Researcher: What is the target, and where does the binder sit?

Modeller: It is a DUF1036 domain-containing protein from an unclassified Mesorhizobium, possibly just one domain. The binder, an antibody Fv, covers a site made mostly of loops, with some strand and helix. All structures and binding outcomes here are predicted by a model, not measured.

Researcher: The target sequence is: MWVAGENAKRRSCPSMECGIVGMLFYRETVIVYETDHEWSRITGYSNAGCYKGESTFVESGRNDCSKENGISNGKFAEWVRSDFLAPAKPPYEPEIEG

The starting heavy and light chains are: VH: EVQLQQSGAELVRPGALVKLSCKASGFTLSSSYLHWVKQRPEQGLELIGWILPRRGKTIYDPKFQDKASITADTSSNTAYLQLSSLTSEDTAVYYCAREQDGSLAYWGQGTTLTVSS VL: DIKMTQSPSSMSASLGESVTITCKASRDILKTLSWYQQKPWKSPKTLIYYSDYLADGVPSRFSGSGSGQDYSLTISSLESDDTATYYCLQDARNPYTFGSGTKLELK

Computed backbone of the complex, before any changes:
């Protein structure tokens, strides 16, 4: 699957309330491991960087190392809204000048 | 409670430089996507840019790239918008806004900037 | 930049009517569109996010729809409190871009 937007948030669980780990790059490829309603899991489960009950890998939003934030046994997967993923390579577009 | 408190109105001369502030309370600015939005009289809303302070990431609309500088002081939980080489085109209300859950969910009250000779 | 074409630019309608405001993006924005209400001298307020999700505290007479390039905001059973300017915003690509706005006045 191809990423079709620039601001696709990678989240610790399949909800808008979950912590944000980062963003995807436009036109990168990801593997979809499972879907949950409007969300696609794009990684396996790996270390969530928990320290004193908070994930150091979460860059924005909720960062607690709890099941409600998708962190179980110090591990999470990364989820993205399925609307950002496309089966075909998105068109090239000129970058905005920095 | 989440609040964004902006600095007071500014009256400045053309060619000057101004620095507007946006103080966050009820949340940590360092881990937030904070936006600056311009609204000229009887004009629409324009995004100037946004900052994620924890990652040192700043994004600008290209038309503001040489006009605006967005910074944050995480120790005071305050974001700043600096505007340089002011002209009458810069006369506007400026908002800061926090992005959450797919929208600009929280807005400051706005700062009126008037550029007058 | 993604161009957002919002229409109409202004409109008048009567209490109790339904109105629809549209935004067309210059490319697919993947439902990453939000709607805002701004009353005179006030900050904008979120109405809808992700095309069709109602924000907390917003009356259910507001609804959004759309996908791809074409999006709409519908206000049913207009009330006097709905006199405002309405904006769409896309965040699929940087920079984020607003529609030009729709000024709604009640007759």
């Amino acid at each position: 699957m191809w990423v079709a937007g620039e601001n696709a948030k990678r989240r610790s669980c399949p909800s808008m309330e979950c912590g944000i780990v980062g963003m995807l790059f436009y036109r990168e490829t990801v593997i979809v491991y499972e879907t949950d309603h409007e969300w696609s899991r794009i990684t396996g489960y790996s270390n969530a960087g928990c320290y004193k009950g908070e994930s150091t890998f979460v860059e924005s939003g909720r960062n607690d190392c709890s099941k409600e934030n998708g962190i179980s046994n110090g591990k999470f997967a990364e989820w993205v809204r399925s609307d950002f993923l496309a089966p075909a390579k998105p068109p090239y577009e000129p970058e905005i000048e920095g | 409670e989440v609040q964004l408190q902006q600095s007071g109105a500014e009256l400045v001369r053309p060619g000057a430089l101004v620095k507007l502030s946006c103080k966050a309370s009820g949340f940590t600015l360092s881990s937030s996507y904070l936006h600056w939005v311009k609204q000229r009289p009887e004009q629409g809303l324009e995004l100037i840019g946004w900052i994620l302070p924890r990652r040192g990431k700043t994004i600008y609309d290209p038309k503001f790239q040489d006009k605006a500088s967005i910074t944050a002081d995480t120790s005071s939980n305050t974001a700043y918008l600096q505007l340089s080489s002011l002209t009458s085109e810069d006369t506007a209300v400026y908002y800061c806004a926090r992005e959450q859950d797919g929208s600009l969910a929280y807005w400051g009250q706005g700062t009126t900037l008037t550029v007058s000779s | 930049d993604i161009k957002m074409t919002q229409s109409p630019s202004s409109m008048s309608a009567s209490l109790g009517e339904s109105v629809t405001i549209t935004c067309k993006a210059s490319r697919d924005i993947l439902k990453t569109l939000s709607w805002y209400q701004q009353k005179p001298w006030k900050s904008p307020k979120t109405l809808i996010y992700y095309s069709d999700y109602l924000a907390d505290g917003v009356p259910s007479r507001f609804s959004g729809s759309g996908s791809g390039q074409d999006y709409s905001l519908t206000i049913s059973s207009l009330e006097s409190d709905d006199t405002a300017t309405y904006y769409c915003l896309q965040d699929a690509r940087n920079p984020y871009t607003f529609g030009s706005g729709t000024k709604l006045e009640l007759k």

Numbering runs sequentially along each chain, and each step is compared with the incumbent, the best design so far. What happens with heavy tyrosine 33 to phenylalanine and heavy arginine 54 to tyrosine?

Modeller: Predicted binding is greatly reduced. Heavy Tyr33 lies against target Lys9, Met23 and Ser60 and hydrogen-bonds to Glu59, which heavy Arg54 also touches. Losing a hydroxyl and a positive charge beside that acid may be costly, but the variant has no reliable pose to check.

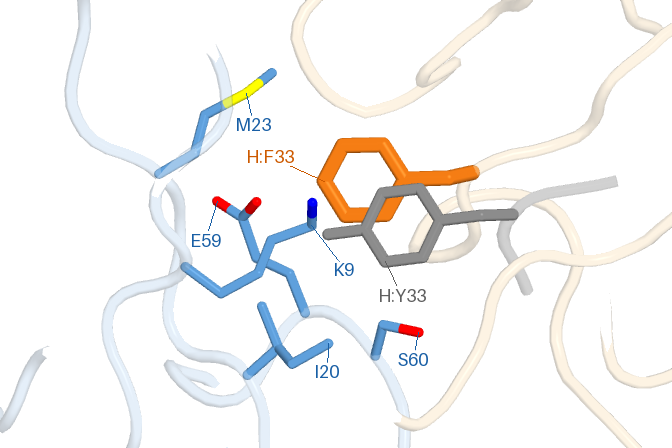
Heavy tyrosine 33 to phenylalanine near target Lys9, Met23 and Glu59, with old side chains gray, new ones orange and target residues blue. Only one of the repeated predictions is pictured each time, with dashes for its possible hydrogen bonds; the text follows the consensus of the predictions, so the two can differ.

Researcher: Light leucine 30 to histidine, with light tyrosine 53 to valine?

Modeller: That comes out far behind in the prediction, with no dependable placement. In the incumbent, light Leu30 meets nonpolar target Ala4 and Phe84, which may suit histidine poorly. Valine also cannot make light Tyr53's hydrogen bond to target Glu38.

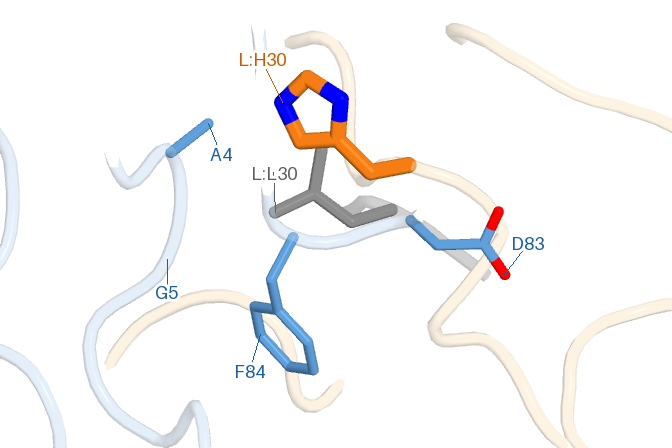
Light leucine 30 to histidine near target Ala4 and Phe84.

Researcher: Heavy aspartate 101 to glutamate, with light tyrosine 50 to histidine?

Modeller: It is less likely to bind, by the model. Heavy Asp101 only grazes target Met16, while light Tyr50 rests on target Met16 and Arg81. A smaller, more polar ring may cover them less well, though the new contacts are uncertain.

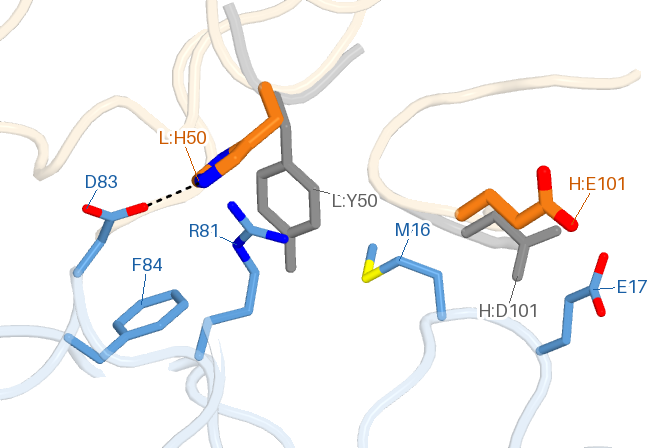
Light tyrosine 50 to histidine and heavy aspartate 101 to glutamate near target Met16 and Arg81.

Researcher: Light arginine 93 and asparagine 94, both to tyrosine?

Modeller: Predicted binding is improved, making this the incumbent. Light Tyr93 gives up salt bridges to target Glu6 and Glu93, but lies along target Ala4, Gly5, Glu6 and Pro94 and hydrogen-bonds to Ala4's backbone. Light Tyr94 loses a hydrogen bond to target Asn7, while light Asp91 and Tyr96 gain bonds to it. The ring packing may outweigh the lost charge pairs, including light Arg27's with target Glu93.

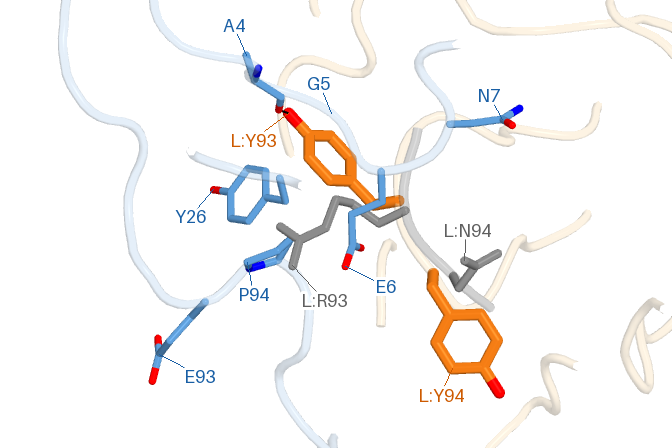
Light arginine 93 and asparagine 94 to tyrosine near target Ala4, Glu6, Asn7 and Pro94.

Researcher: Heavy glutamate 99 to threonine, with heavy aspartate 101 to glutamine?

Modeller: The pair is far inferior by the score and cannot be placed reliably. Neutral threonine cannot keep heavy Glu99's salt bridge to target Lys9, a likelier cause than altering the marginal contacts of heavy Asp101.

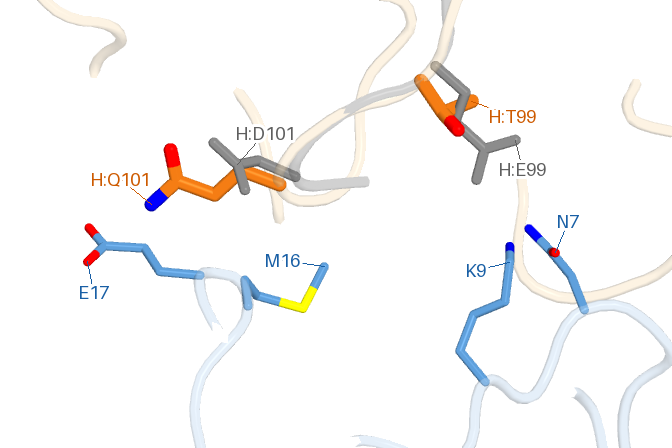
Heavy glutamate 99 to threonine and aspartate 101 to glutamine, overlaid on the incumbent's pose near target Lys9 and Met16.

Researcher: Light tyrosine 50 to lysine, with light tyrosine 93 to asparagine?

Modeller: Predicted binding is sharply reduced, and the pose is uncertain. Lysine would put a positive charge beside target Arg81, and asparagine lacks the ring that covers target Gly5 and Pro94. Either could be responsible.

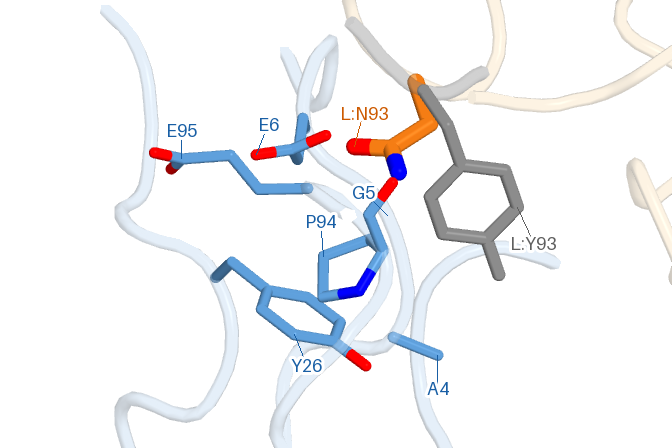
Light tyrosine 93 to asparagine, overlaid on the incumbent's pose near target Gly5, Glu6 and Pro94.

Researcher: Heavy lysine 57 to tryptophan, with light leucine 30 to asparagine?

Modeller: The model finds this much less likely to bind and offers no trustworthy pose. Heavy Lys57 only brushes target Met23, and tryptophan may not fit there. Asparagine, meanwhile, brings a polar group to target Ala4 and Phe84.

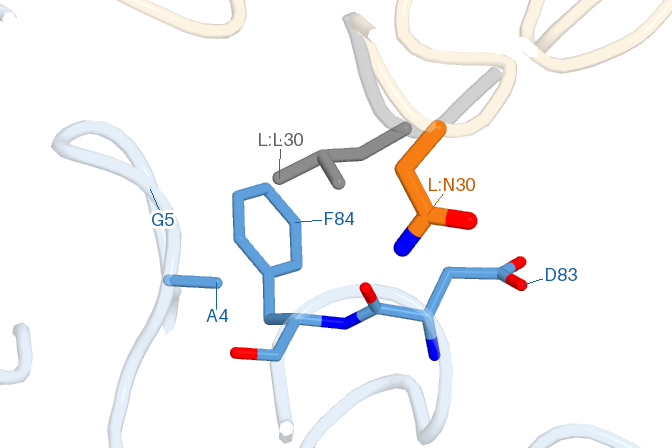
Light leucine 30 to asparagine, overlaid on the incumbent's pose near target Ala4 and Phe84.

Researcher: Heavy leucine 52 to tyrosine, with light arginine 27 to glycine?

Modeller: It falls far behind in the prediction, without a settled pose. Heavy Leu52 sits against target Glu59, where a ring might crowd. Light Arg27 now only skims the target around Glu93, but glycine could loosen its own loop.

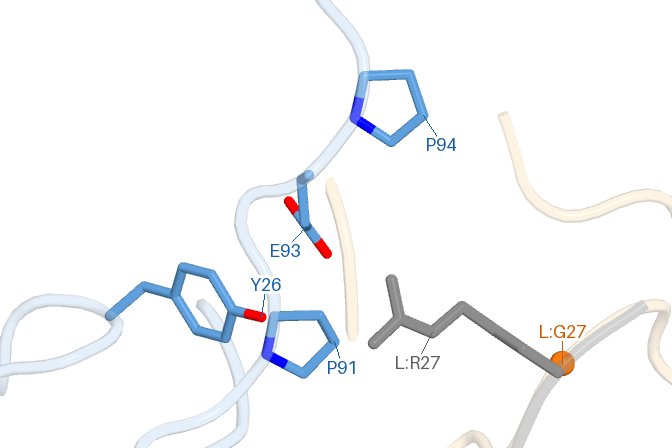
Light arginine 27 to glycine near target Tyr26, Glu93 and Pro94.

Researcher: Heavy aspartate 101 to tyrosine, with light tyrosine 53 to histidine?

Modeller: This is far inferior by the score, and its contacts are unresolved. Histidine may fall short of target Glu38, light Tyr53's partner. Heavy Asp101's faint contacts with target Met16 and Glu17 explain little.

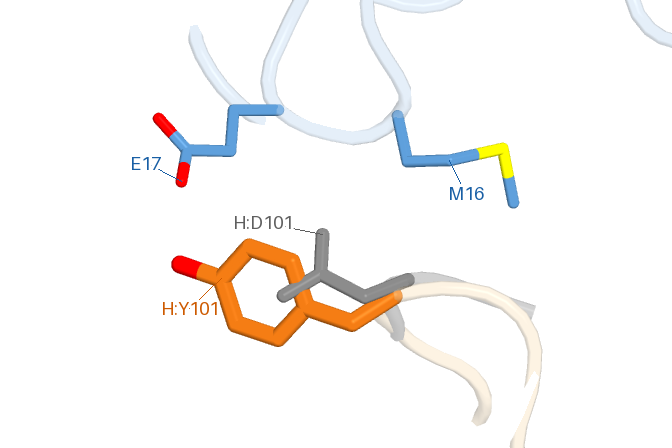
Heavy aspartate 101 to tyrosine, overlaid on the incumbent's pose near target Met16 and Glu17.

Researcher: Light lysine 31 to histidine, with light tyrosine 93 to phenylalanine?

Modeller: Predicted binding is essentially unchanged, so the incumbent stays. Light Phe93 keeps the packing but loses the hydrogen bond to target Ala4. The ring seems to matter more than the hydroxyl, although light His31's closer contact with target Asp83 could mask a loss.

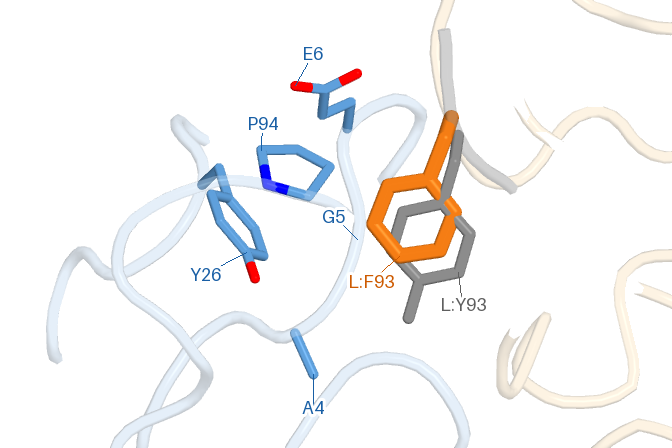
Light tyrosine 93 to phenylalanine near target Ala4, Gly5 and Pro94.

Researcher: Heavy tyrosine 33 to glutamate, again with light tyrosine 93 to phenylalanine?

Modeller: That comes out behind in the prediction. Heavy Glu33 forms a salt bridge with target Lys9 but gives up the tyrosine's packing and its bond to target Glu59. Since light Phe93 was tolerated before, suspicion falls on the glutamate, though here the phenylalanine also loses target Ala4 and Pro94.

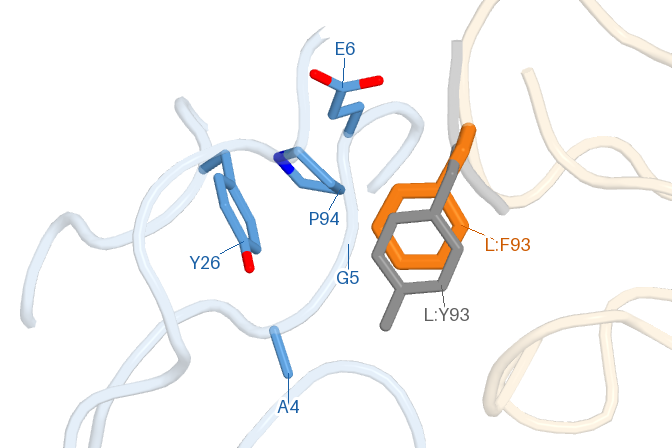
Light tyrosine 93 to phenylalanine beside target Gly5 and Glu6.

Researcher: Light arginine 27 to isoleucine, with light tyrosine 94 to asparagine?

Modeller: It is superior by the score and becomes the incumbent. Light Ile27 settles against target Glu95, replacing the arginine's glancing contacts. The restored light Asn94 regains its hydrogen bond to target Asn7, as light Asp91 and Tyr96 lose their added ones. This hints that the earlier gain came from light Tyr93.

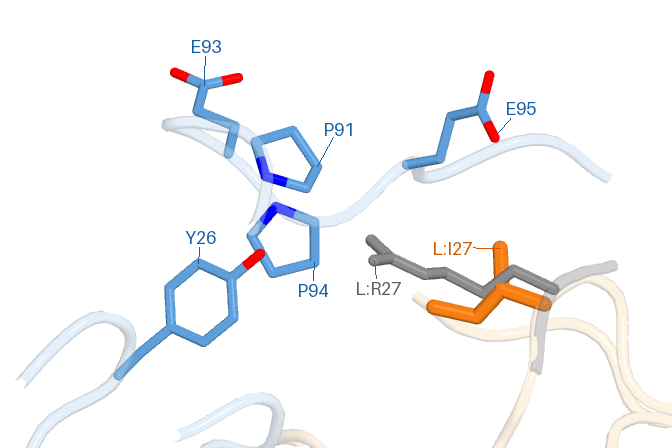
Light arginine 27 to isoleucine near target Glu93 and Glu95.

Researcher: Light tyrosine 50 to valine, with light tyrosine 96 to phenylalanine?

Modeller: The pair comes out ahead in the prediction and is carried forward. Light Val50 meets target Met16 instead of Arg81, a natural nonpolar match. Light Phe96 rests against target Asn7, which the tyrosine had come to touch only lightly. Either may supply the gain.

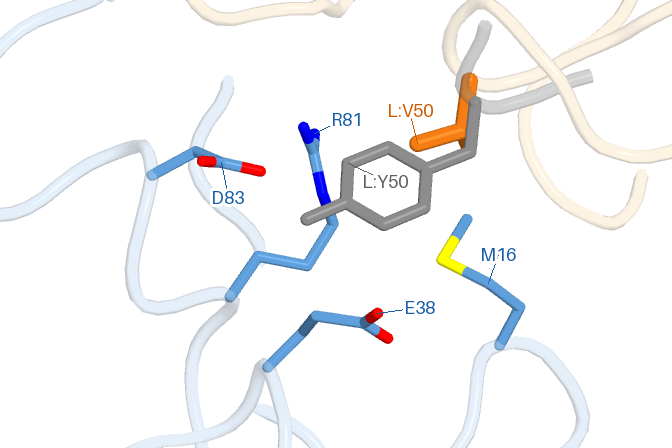
Light tyrosine 50 to valine near target Met16 and Arg81.

Researcher: Heavy leucine 52 to arginine, with light valine 50 to glutamine?

Modeller: Predicted binding is greatly reduced, with no credible pose. Both substitutions replace compact nonpolar contacts with longer polar side chains. Target Glu59 might attract arginine, but heavy Arg54 and Arg55 already adjoin it, so crowding is plausible.

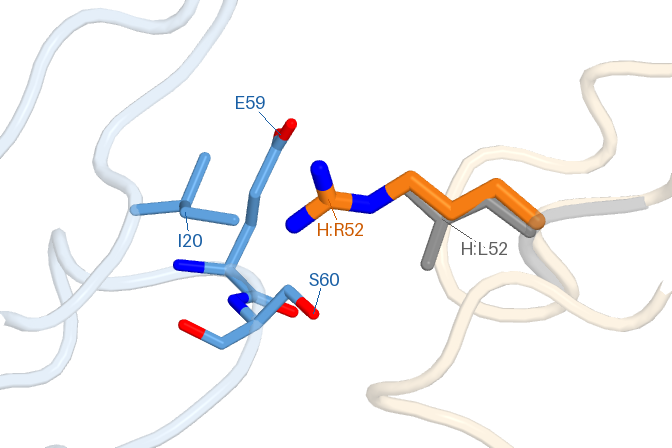
Heavy leucine 52 to arginine, overlaid on the incumbent's pose near target Glu59 and Ser60.

Researcher: Light leucine 30 to phenylalanine, with light tyrosine 93 to arginine?

Modeller: By the model, it is far less likely to bind, and its placement is unclear. Light Leu30 now fits against target Ala4, Asp83 and Phe84, perhaps too snugly for a ring. Arginine also removes the aromatic surface over target Gly5 and Pro94.

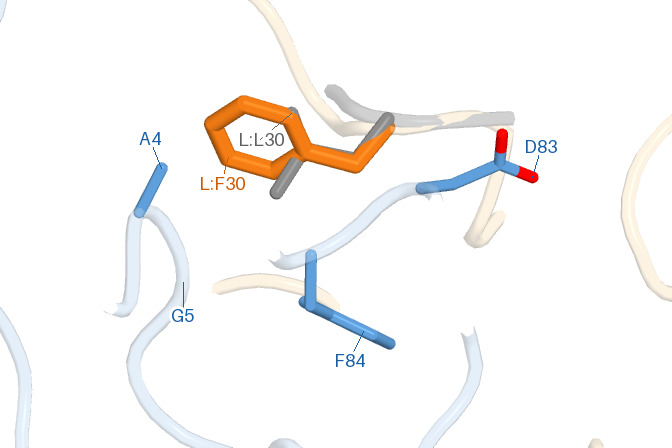
Light leucine 30 to phenylalanine near target Ala4, Asp83 and Phe84.

Researcher: Heavy leucine 52 to alanine, with heavy arginine 55 to asparagine?

Modeller: This is inferior by the score. Heavy Ala52 hardly reaches target Glu59, and heavy Asn55 offers it a hydrogen bond in place of a salt bridge. Extra packing by heavy Tyr33 apparently fails to compensate.

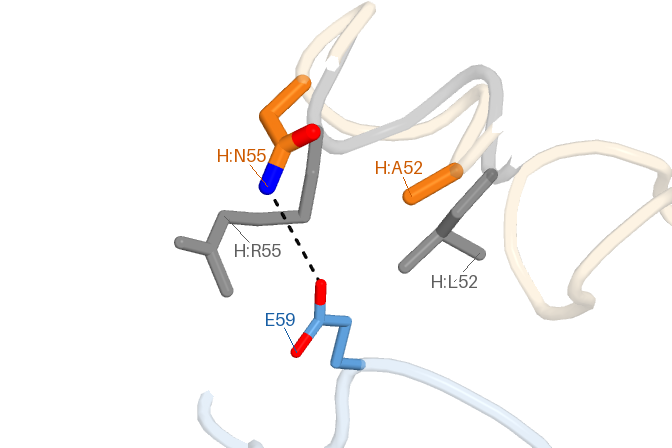
Heavy leucine 52 to alanine and arginine 55 to asparagine near target Glu59.

Researcher: Heavy serine 31 to arginine, with light valine 50 to threonine?

Modeller: Predicted binding is reduced. Heavy Arg31 reaches target Glu59 and Asn63 and bonds to Val58's backbone, but heavy Arg54 loses its own bond there, so the gain may be only an exchange. The more polar light Thr50 leaves target Met16 for Arg81.

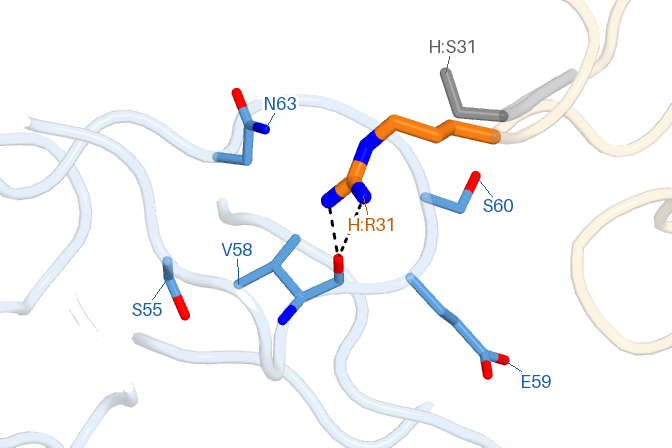
Heavy serine 31 to arginine near target Val58, Glu59 and Asn63.

Researcher: Which design is best overall?

Modeller: The one with light Ile27, Val50, Tyr93 and Phe96 and the original heavy chain. It is far ahead of the start in the prediction, with a moderately confident interface.

Its sequences are: VH: EVQLQQSGAELVRPGALVKLSCKASGFTLSSSYLHWVKQRPEQGLELIGWILPRRGKTIYDPKFQDKASITADTSSNTAYLQLSSLTSEDTAVYYCAREQDGSLAYWGQGTTLTVSS VL: DIKMTQSPSSMSASLGESVTITCKASIDILKTLSWYQQKPWKSPKTLIYVSDYLADGVPSRFSGSGSGQDYSLTISSLESDDTATYYCLQDAYNPFTFGSGTKLELK

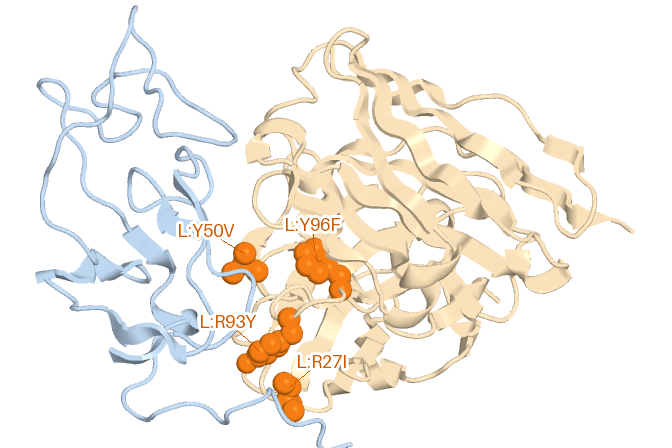
The final complex, with the target pale blue, the binder pale orange and side chains differing from the start as orange spheres.

Researcher: What does this target want from a binder?

Modeller: On the heavy chain, the predictions favor Tyr33, Leu52, Arg54 and Arg55 around target Glu59, and acidic Glu99 opposite target Lys9. On the light chain, they favor an aromatic ring at 93 over target Gly5 and Pro94, Asn94 and Phe96 at target Asn7, and Tyr53 bonding to target Glu38. Aliphatic side chains suit light 27 by target Glu95, light 30 by target Phe84 and light 50 by target Met16.

They disfavor polar or charged replacements at light 50, replacing light Leu30, heavy Leu52 or heavy Asp101, and trading ring packing for a salt bridge. Since every step pairs substitutions, these preferences for individual positions remain inferences.